Q: The target is the acetolactate synthase small subunit from Psychrilyobacter, and the binder is a 69-residue minibinder.

Target: MREYQVLVIMKDIPGVLSKISGLFSKRGFNINGITSGVSERDGFFRMTISVIGNKKIIEQIKKQVAKLVDVVEVQIFDKERTIKRELILVKIKTDFKTRTELIEVAEIFKGKIIDISHESLIIELIGDLDKIDGFLRLVQKFEVLEISRTGITAMHRGEKQ

Starting design: GKELATVEVDKDDFRFEDDNPVYVLTYKGPNGFVFAIVNREAVYVFYYDKDGNLLRREKGKKVTVTYDQ

In silico complex, binder last:
């Protein structure tokens, strides 16, 4: 069992996201996250789907998604040459002592403090899964109030698409 | 403490091929825990008691971490 990222390019028309969601619900695929947005091709969306599974499950997902009329491309990202990034926002309860500690930690992780209020702050962090998970493990010692995660977006390195 | 463990954390033992990778190492004992955070610039070490109170900090390209085991 491991985490895979699947690229889906689909027509930017009403209902296409419902078709993807319906397929995954009907088949019971284990989805960790979905990110999507307009692509470099006019009229098409780019979607990155994070899936927990094995190679058999991922090939099944690829085949099933490819059957949808409005889907024009499906590929499984190549682990060896894939850049992956996620953005998170984390709100943490602070007092005068823990605030200084959190500012220091954020600086070490190259995160940004994007909000400071009386008893909390919000840290923005962008990175790969290991960096994000390391940060989230570390801040568990504090009182975390909210976490908002975008999900992973991904792209192959180099000229090959 | 009764038994002290020592480990050397050297920034140069880590790979920094990607943009801003960060590594987190945890050393835990009966009387507290330690986070060693390694980025491209340095090793940053935070020492805590068992209740999560920060006791001291260290920073360097190579840091010798000592903790109760």
């Amino acid at each position: 069992m491991r985490e895979y990222q699947v690229l889906v390019i689909m027509k930017d028309i009403p209902g296409v996201l419902s078709k993807i969601s319906g397929l995954f619900s009907k088949r019971g695929f284990n989805i960790n996250g979905i990110t999507s947005g307009v692509s470099e091709r006019d009229g098409f969306f780019r979607m990155t789907i994070s899936v927990i599974g094995n190679k058999k499950i991922i090939e099944q997902i690829k085949k099933q998604v490819a059957k949808l009329v409005d889907v024009v491309e499906v590929q499984i990202f190549d682990k060896e040459r894939t850049i992956k990034r996620e953005l998170i926002l984390v709100k943490i309860k602070t007092d005068f002592k823990t605030r200084t500690e959190l500012i220091e930690v954020a600086e070490i992780f190259k995160g940004k403090i994007i909000d400071i209020s009386h008893e909390s702050l919000i840290i923005e962090l962008i990175g790969d899964l290991d960096k994000i998970d390391g940060f989230l493990r570390l801040v568990q010692k504090f009182e975390v109030l909210e976490i908002s995660r975008t999900g992973i977006t991904a792209m192959h390195r180099g000229e090959k698409q | 403490g009764k038994e002290l463990a020592t480990v050397e954390v050297d920034k140069d033992d880590f790979r920094f091929e990607d943009d801003n990778p960060v590594y987190v190492l945890t050393y835990k004992g009966p009387n507290g825990f330690v986070f060693a955070i390694v980025n491209r610039e340095a090793v940053y070490v935070f020492y805590y008691d068992k209740d999560g109170n920060l006791l001291r900090r260290e920073k360097g390209k190579k840091v010798t971490v000592t903790y109760d085991q």

How does this design sit on the target?

A: All structures and binding effects here are computed, with none measured. Binder positions stop at 69, so every higher number belongs to the target. The binder lays a sheet across the target's helices, with V24, F35, I37, Y44, F46 and the loop residue V22 covering a hydrophobic patch at I108, F109 and L138. Around it, salt bridges join D18 to R157, E41 to K110 and R57 to E104. This design is the reference until a candidate outperforms it.

Q: The first candidate has two loop swaps, D to W at position 18 and V to L at position 22. D18 pairs with R157 near the like-charged D128, and V22 rests on F109 and K131. True or false: candidate and reference bind about equally?

A: False; predicted binding is worse. The candidate cannot be placed reliably, so there are no contacts to explain why.

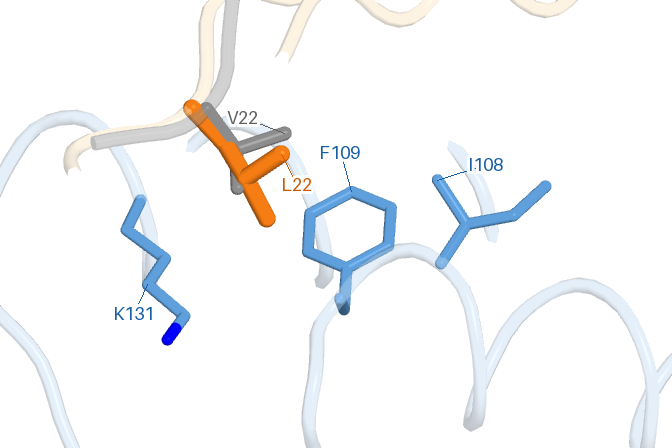
V to L at position 22 near I108, F109 and K131, with the old side chain gray, the new one orange and target residues blue. In every panel, a dashed line is a polar contact in that particular model; the discussion ignores those that don't recur across predictions.

Q: Take D to M at position 18, removing the partner of R157, with F to L at position 46, a strand site touching E104 and I108. Favourable or unfavourable?

A: Unfavourable in the prediction, with no dependable bound arrangement. Losing a charge and an aromatic surface together may be responsible.

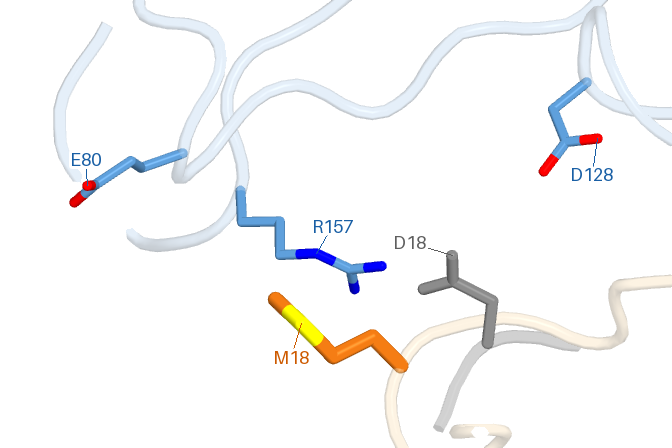
D to M at position 18, with target E80, D128 and R157.

Q: Next come N to I at position 39 and Y to F at position 44, on adjacent strands. N39 hydrogen-bonds to the backbone of I108, and Y44 lies against that residue. Does this retain, exceed or fall short of the reference's binding?

A: It is predicted to retain it, and the reference stays. I39 only grazes I108 and the bridge from D18 to R157 disappears, but F44 still covers I108, suggesting the tyrosine hydroxyl is dispensable.

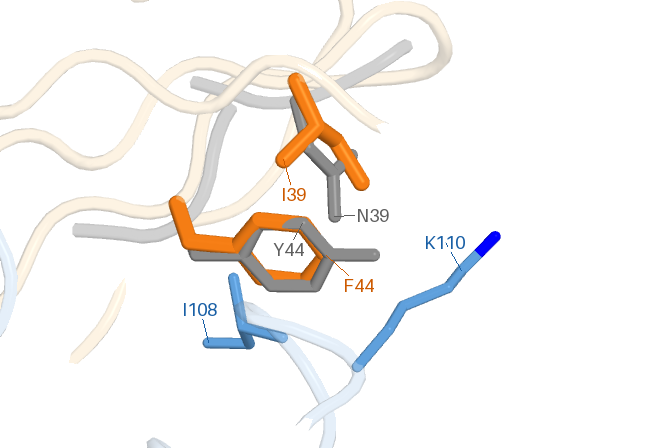
N to I at position 39 and Y to F at position 44, with target I108 and K110.

Q: Consider P to V at position 21, a loop site without steady contact, and F to H at position 35, a strand site against L138. Is it true that binding stays about equal?

A: No; predicted binding is far better, and both swaps enter the reference. V21 brushes D128 and K131, while H35 still meets L138. The loop changes partners: D18 leaves R157 and the like-charged D128 for R85, E17 pairs with R157, and N20 leaves K110 for R85, G127 and D128. Removing proline may let the loop settle better, though neither swap is tested alone.

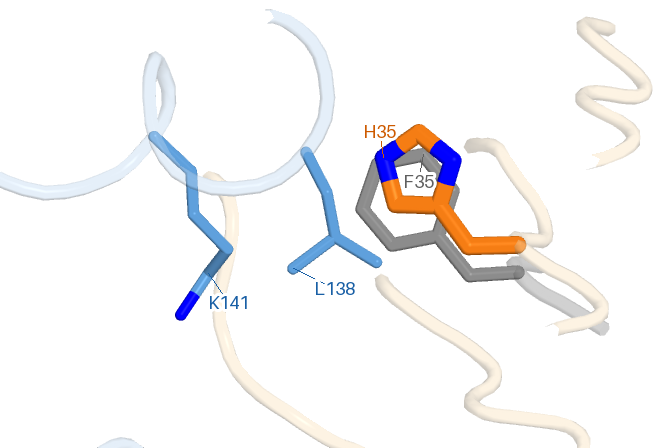
F to H at position 35, with target L138 and K141.

Q: Loop residue E41 pairs with K110, while strand residue Y48 hydrogen-bonds to E101 and touches K141. Is E to Y at position 41 with Y to W at position 48 favourable or unfavourable?

A: Unfavourable, as modelled. The new rings still touch K110 and K141, but the salt bridge and hydrogen bond are gone, which probably accounts for the decline.

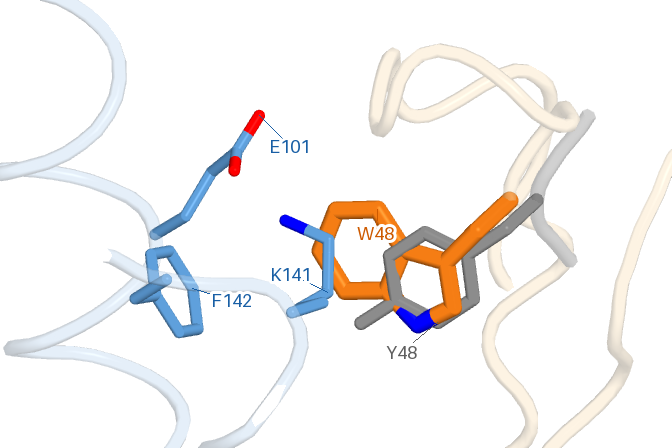
Y to W at position 48, with target E101, K141 and F142.

Q: With D18 bridging to R85 and V22 against F109 and K131, how do D to E at position 18 and V to N at position 22 compare with the reference?

A: Predicted binding falls far short. E18 reaches both R85 and R157 but sits near D128, and E17 loses R157. N22 keeps valine's neighbours and hydrogen-bonds to the I108 backbone. Charge repulsion and a polar amide against F109 may outweigh the added bonds.

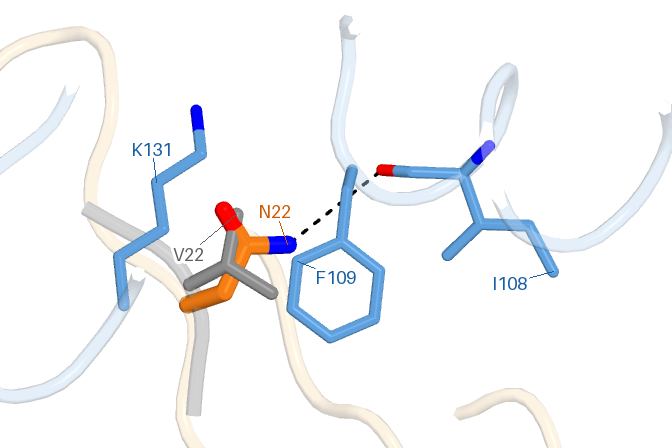
V to N at position 22, with target I108, F109 and K131.

Q: In that loop, E17 pairs with R157, while D19 touches K110 and makes a backbone hydrogen bond to K131. True or false: E to D at position 17 with D to F at position 19 leaves binding about equal?

A: False; computed binding is far worse. D17 scarcely reaches R157, and F19 has no lasting contact. Aspartate seems too short for the bridge, though either swap could dominate.

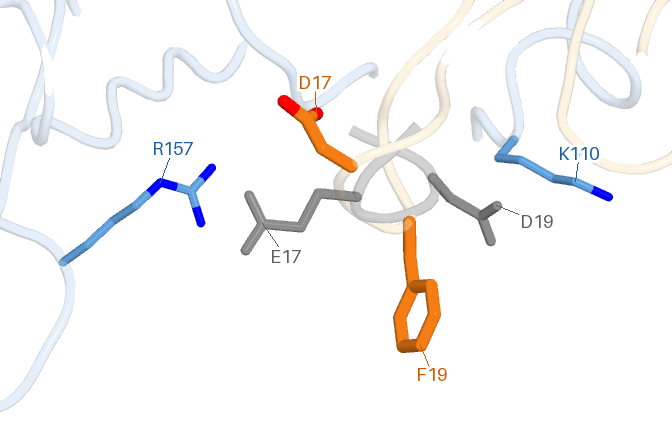
E to D at position 17 and D to F at position 19, with target K110 and R157.

Q: N39 bonds to the I108 backbone, and loop residue G52 has a backbone hydrogen bond to K141. Do N to K at position 39 and G to L at position 52 help or hurt?

A: They are predicted to hurt greatly. Both bonds survive, but K39 sits near K110, which loses its bridge to E41. The added positive charge probably disturbs that pairing.

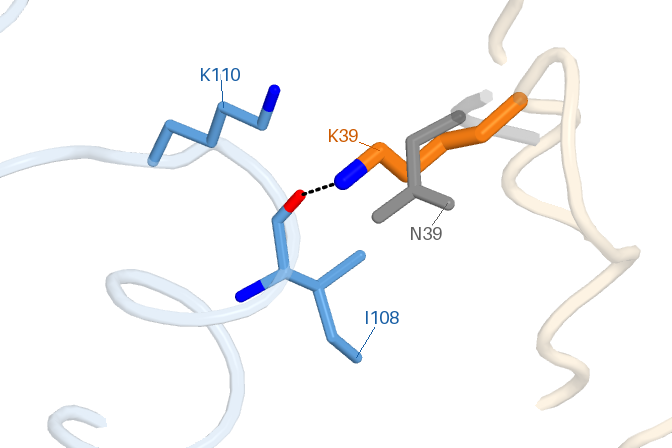
N to K at position 39, with target I108 and K110.

Q: N20 touches R85 and G127 and bonds backbone to backbone with D128; H35 meets L138. Do N to T at position 20 and H to L at position 35 match, beat or trail the reference?

A: They trail it in the prediction, and the binder shifts. T20 makes a backbone hydrogen bond to K131, and L35 moves to R137. Despite new contacts elsewhere, D18 loses R85, I37 loses L138 and F46 loses E104, suggesting a poorer overall fit.

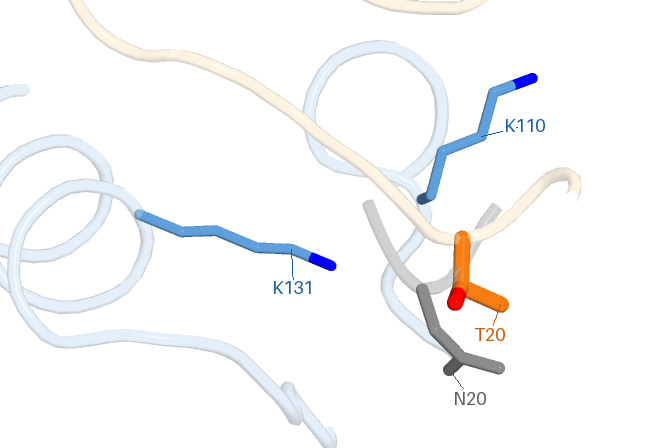
N to T at position 20, with the old binder laid onto the new pose beside target K110 and K131.

Q: Now take V to Y at position 22, against F109 and K131, and H to M at position 35, against L138. Would a claim of about equal binding hold?

A: No; modelled binding is far worse. Those contacts persist, Y22 bonds to the I108 backbone and D18 gains R157, so the contacts do not explain the drop.

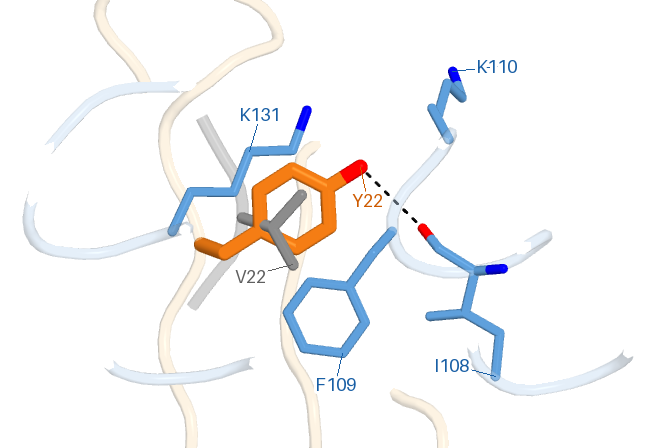
V to Y at position 22, with target I108, F109, K110 and K131.

Q: On the strands, V24 lies against F109 and G134 with a backbone hydrogen bond to R137, and R57 pairs with E104. Are V to W at position 24 and R to K at position 57 favourable or unfavourable?

A: Strongly unfavourable, by prediction, and the binder's placement is uncertain. Valine sits against a helix at a glycine, where tryptophan may simply not fit.

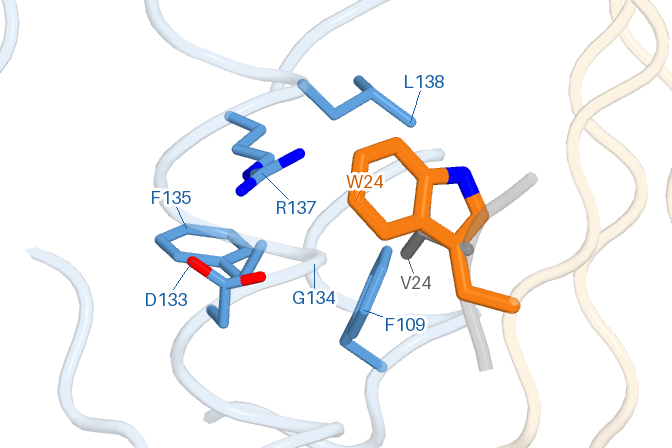
V to W at position 24, with target residues including F109, G134, R137 and L138.

Q: Y44 covers I108, and loop residue L54 touches E101. Where do Y to M at position 44 and L to F at position 54 leave binding?

A: Far short of the reference, as computed. M44 touches E104 and I108, F54 keeps E101, and K59 gains a bridge to E107. However, F46 loses I108 and G52 loses its bond to K141, which may matter more.

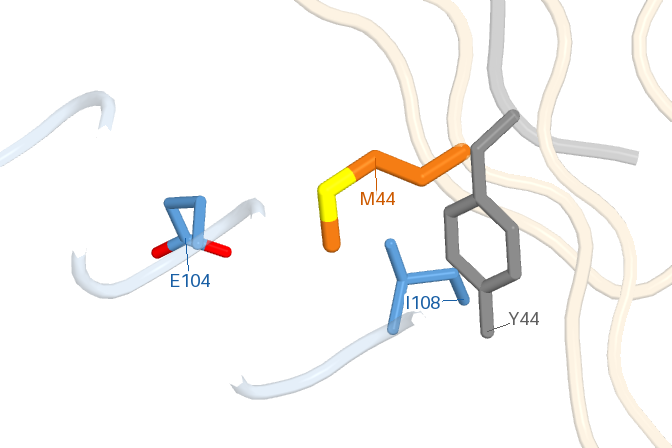
Y to M at position 44, with target E104 and I108.

Q: Suppose L to F at position 54, beside E101, comes with E to M at position 41, the partner of K110. About equal binding: true or false?

A: False; it is expected to be far worse, and no trustworthy pose emerges. Methionine cannot form the salt bridge, but F54 may also contribute.

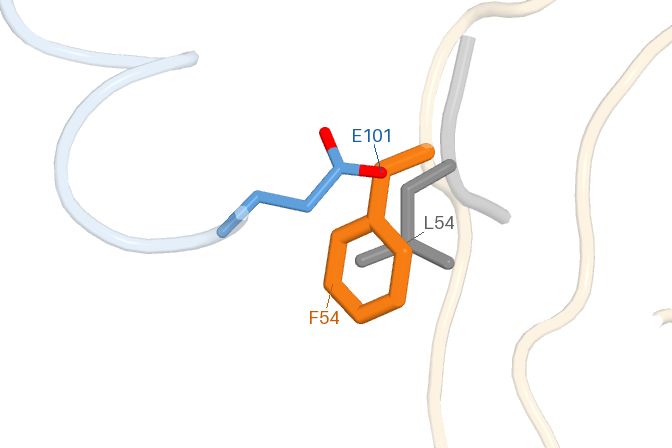
L to F at position 54, with target E101.

Q: E17 pairs with R157, and F46 spans E104, V105 and I108. Are E to W at position 17 and F to H at position 46 good or bad for binding?

A: The prediction is unfavourable. W17 leans on R157 without a complementary charge, and H46 only skims E104 and I108. Weaker charge pairing and thinner hydrophobic cover are both plausible causes.

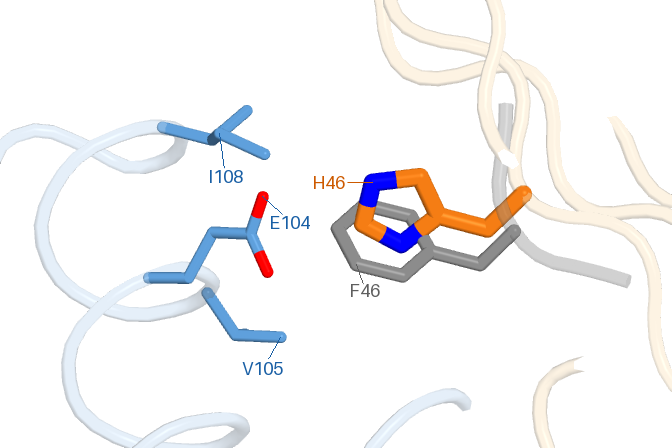
F to H at position 46, with target E104, V105 and I108.

Q: What about L to F at position 25 and F to V at position 33, strand sites with no steady target contact in the reference? Is its binding retained, exceeded or reduced?

A: Exceeded, in the prediction, so both swaps join the reference. Neither new residue contacts the target steadily, but T26 gains a hydrogen bond to R137. The benefit may be indirect, through adjustment of the sheet.

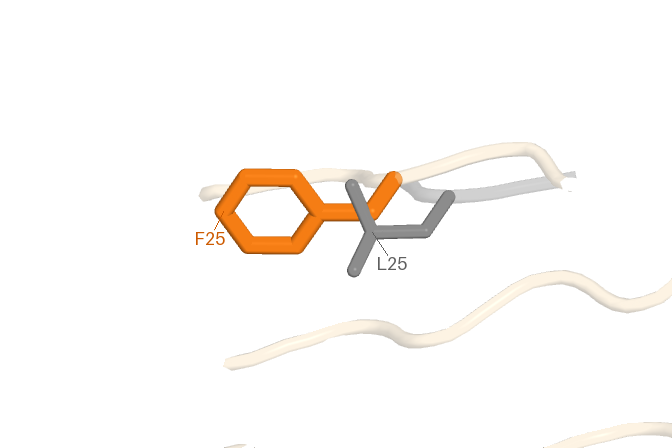
L to F at position 25, with no target residue close enough to draw.

Q: N20 lies by R85, G127 and D128, and L54 by E101. True or false: N to W at position 20 with L to I at position 54 binds about like the reference?

A: False; predicted binding is worse. W20 trades its predecessor's contacts for a backbone hydrogen bond to K131, as threonine does, and I54 hardly meets E101. Asparagine may be what holds the loop against D128.

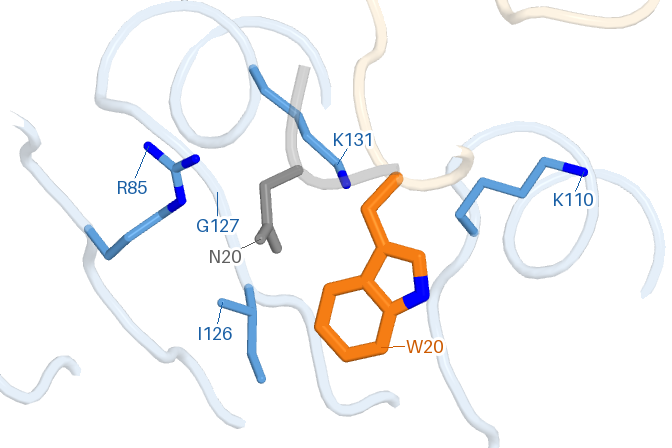
N to W at position 20, with target R85, K110, I126, G127 and K131.

Q: Loop residue R15 has no steady contact, while V22 rests on F109 and K131. Are R to D at position 15 and V to I at position 22 favourable or unfavourable?

A: Favourable, as modelled, and this becomes the reference. D15 remains free of steady contact, and I22 keeps the same partners. Isoleucine may fill the site better while keeping valine's branching, or the added negative charge may suit the target's basic residues.

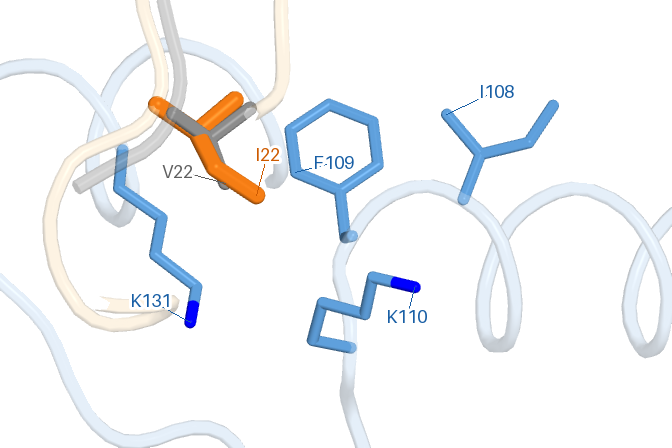
V to I at position 22, with target I108, F109, K110 and K131.

Q: With E41 bridging to K110 and L54 touching E101, do E to N at position 41 and L to Y at position 54 match, beat or trail the reference?

A: They are predicted to trail it by far. N41 offers K110 only a hydrogen bond, and Y54 makes glancing contact with E101. A neutral amide is probably a poor substitute for the charge, though tyrosine may share the blame.

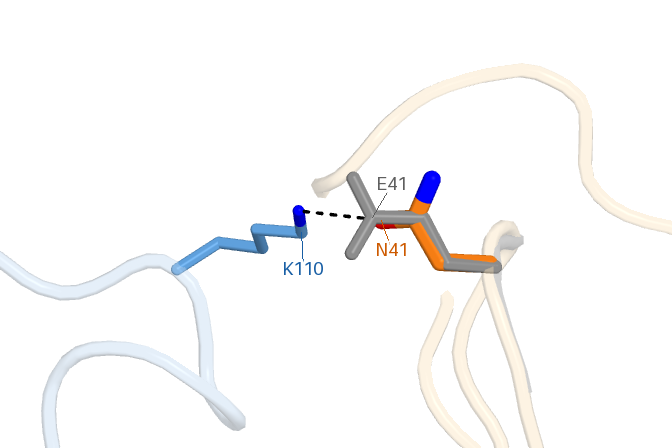
E to N at position 41, with target K110.

Q: In the sheet, I37 touches I108, F109 and L138, and Y44 covers I108. Is binding about equal after I to L at position 37 and Y to W at position 44?

A: No; computed binding is far worse, with no reliable placement. Both swaps keep a hydrophobic character, so the patch may be sensitive to shape.

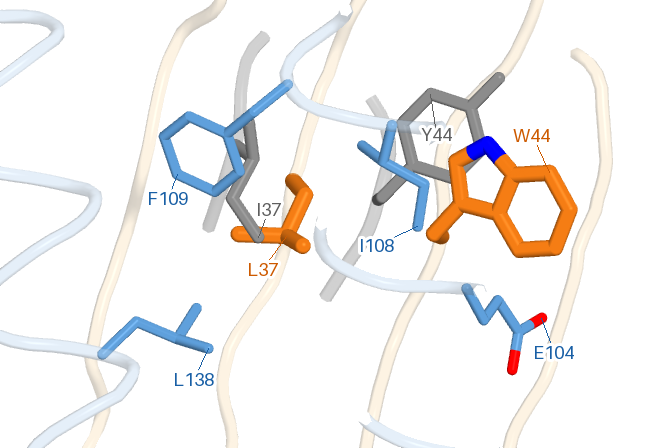
I to L at position 37 and Y to W at position 44, with target E104, I108, F109 and L138.

Q: Which design is best overall?

A: It has this sequence: GKELATVEVDKDDFDFEDDNVIYVFTYKGPNGVVHAIVNREAVYVFYYDKDGNLLRREKGKKVTVTYDQ

It carries D15, V21, I22, F25, V33 and H35. Its modelled interface is confident, and its predicted binding is far better than the starting design's.

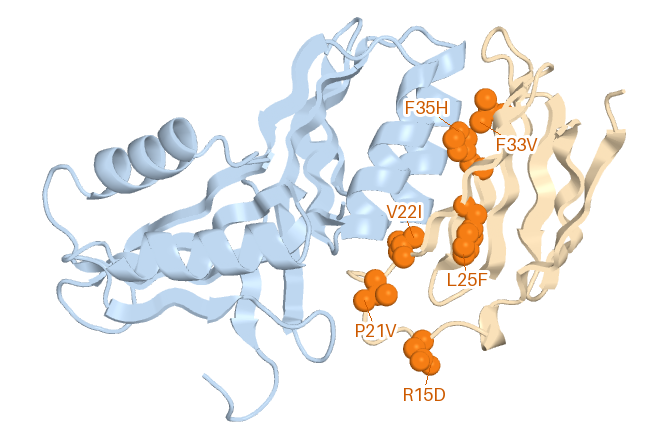
The final complex, with the target pale blue, the binder pale orange and side chains that differ from the start as orange spheres.

Q: What does this target want from a binder?

A: The swaps come in pairs, so preferences at single positions are inferences. The predictions favour closely fitted hydrophobic cover over I108, F109 and L138: beta-branched I22, V24 and I37, with phenylalanine at 46 and tyrosine or phenylalanine at 44. They also favour H35 together with V21, and F25 together with V33.

Around the patch, they favour complementary charges, with E17 facing R157, D18 facing R85, E41 facing K110 and R57 facing E104. Hydrogen bonds from N20, T26, N39 and Y48, and leucine at 54, complete the rim. They weigh against large rings at 20, 22, 24 or 54, a polar residue at 22, a positive charge beside K110, and loss of glutamate at 17 or 41.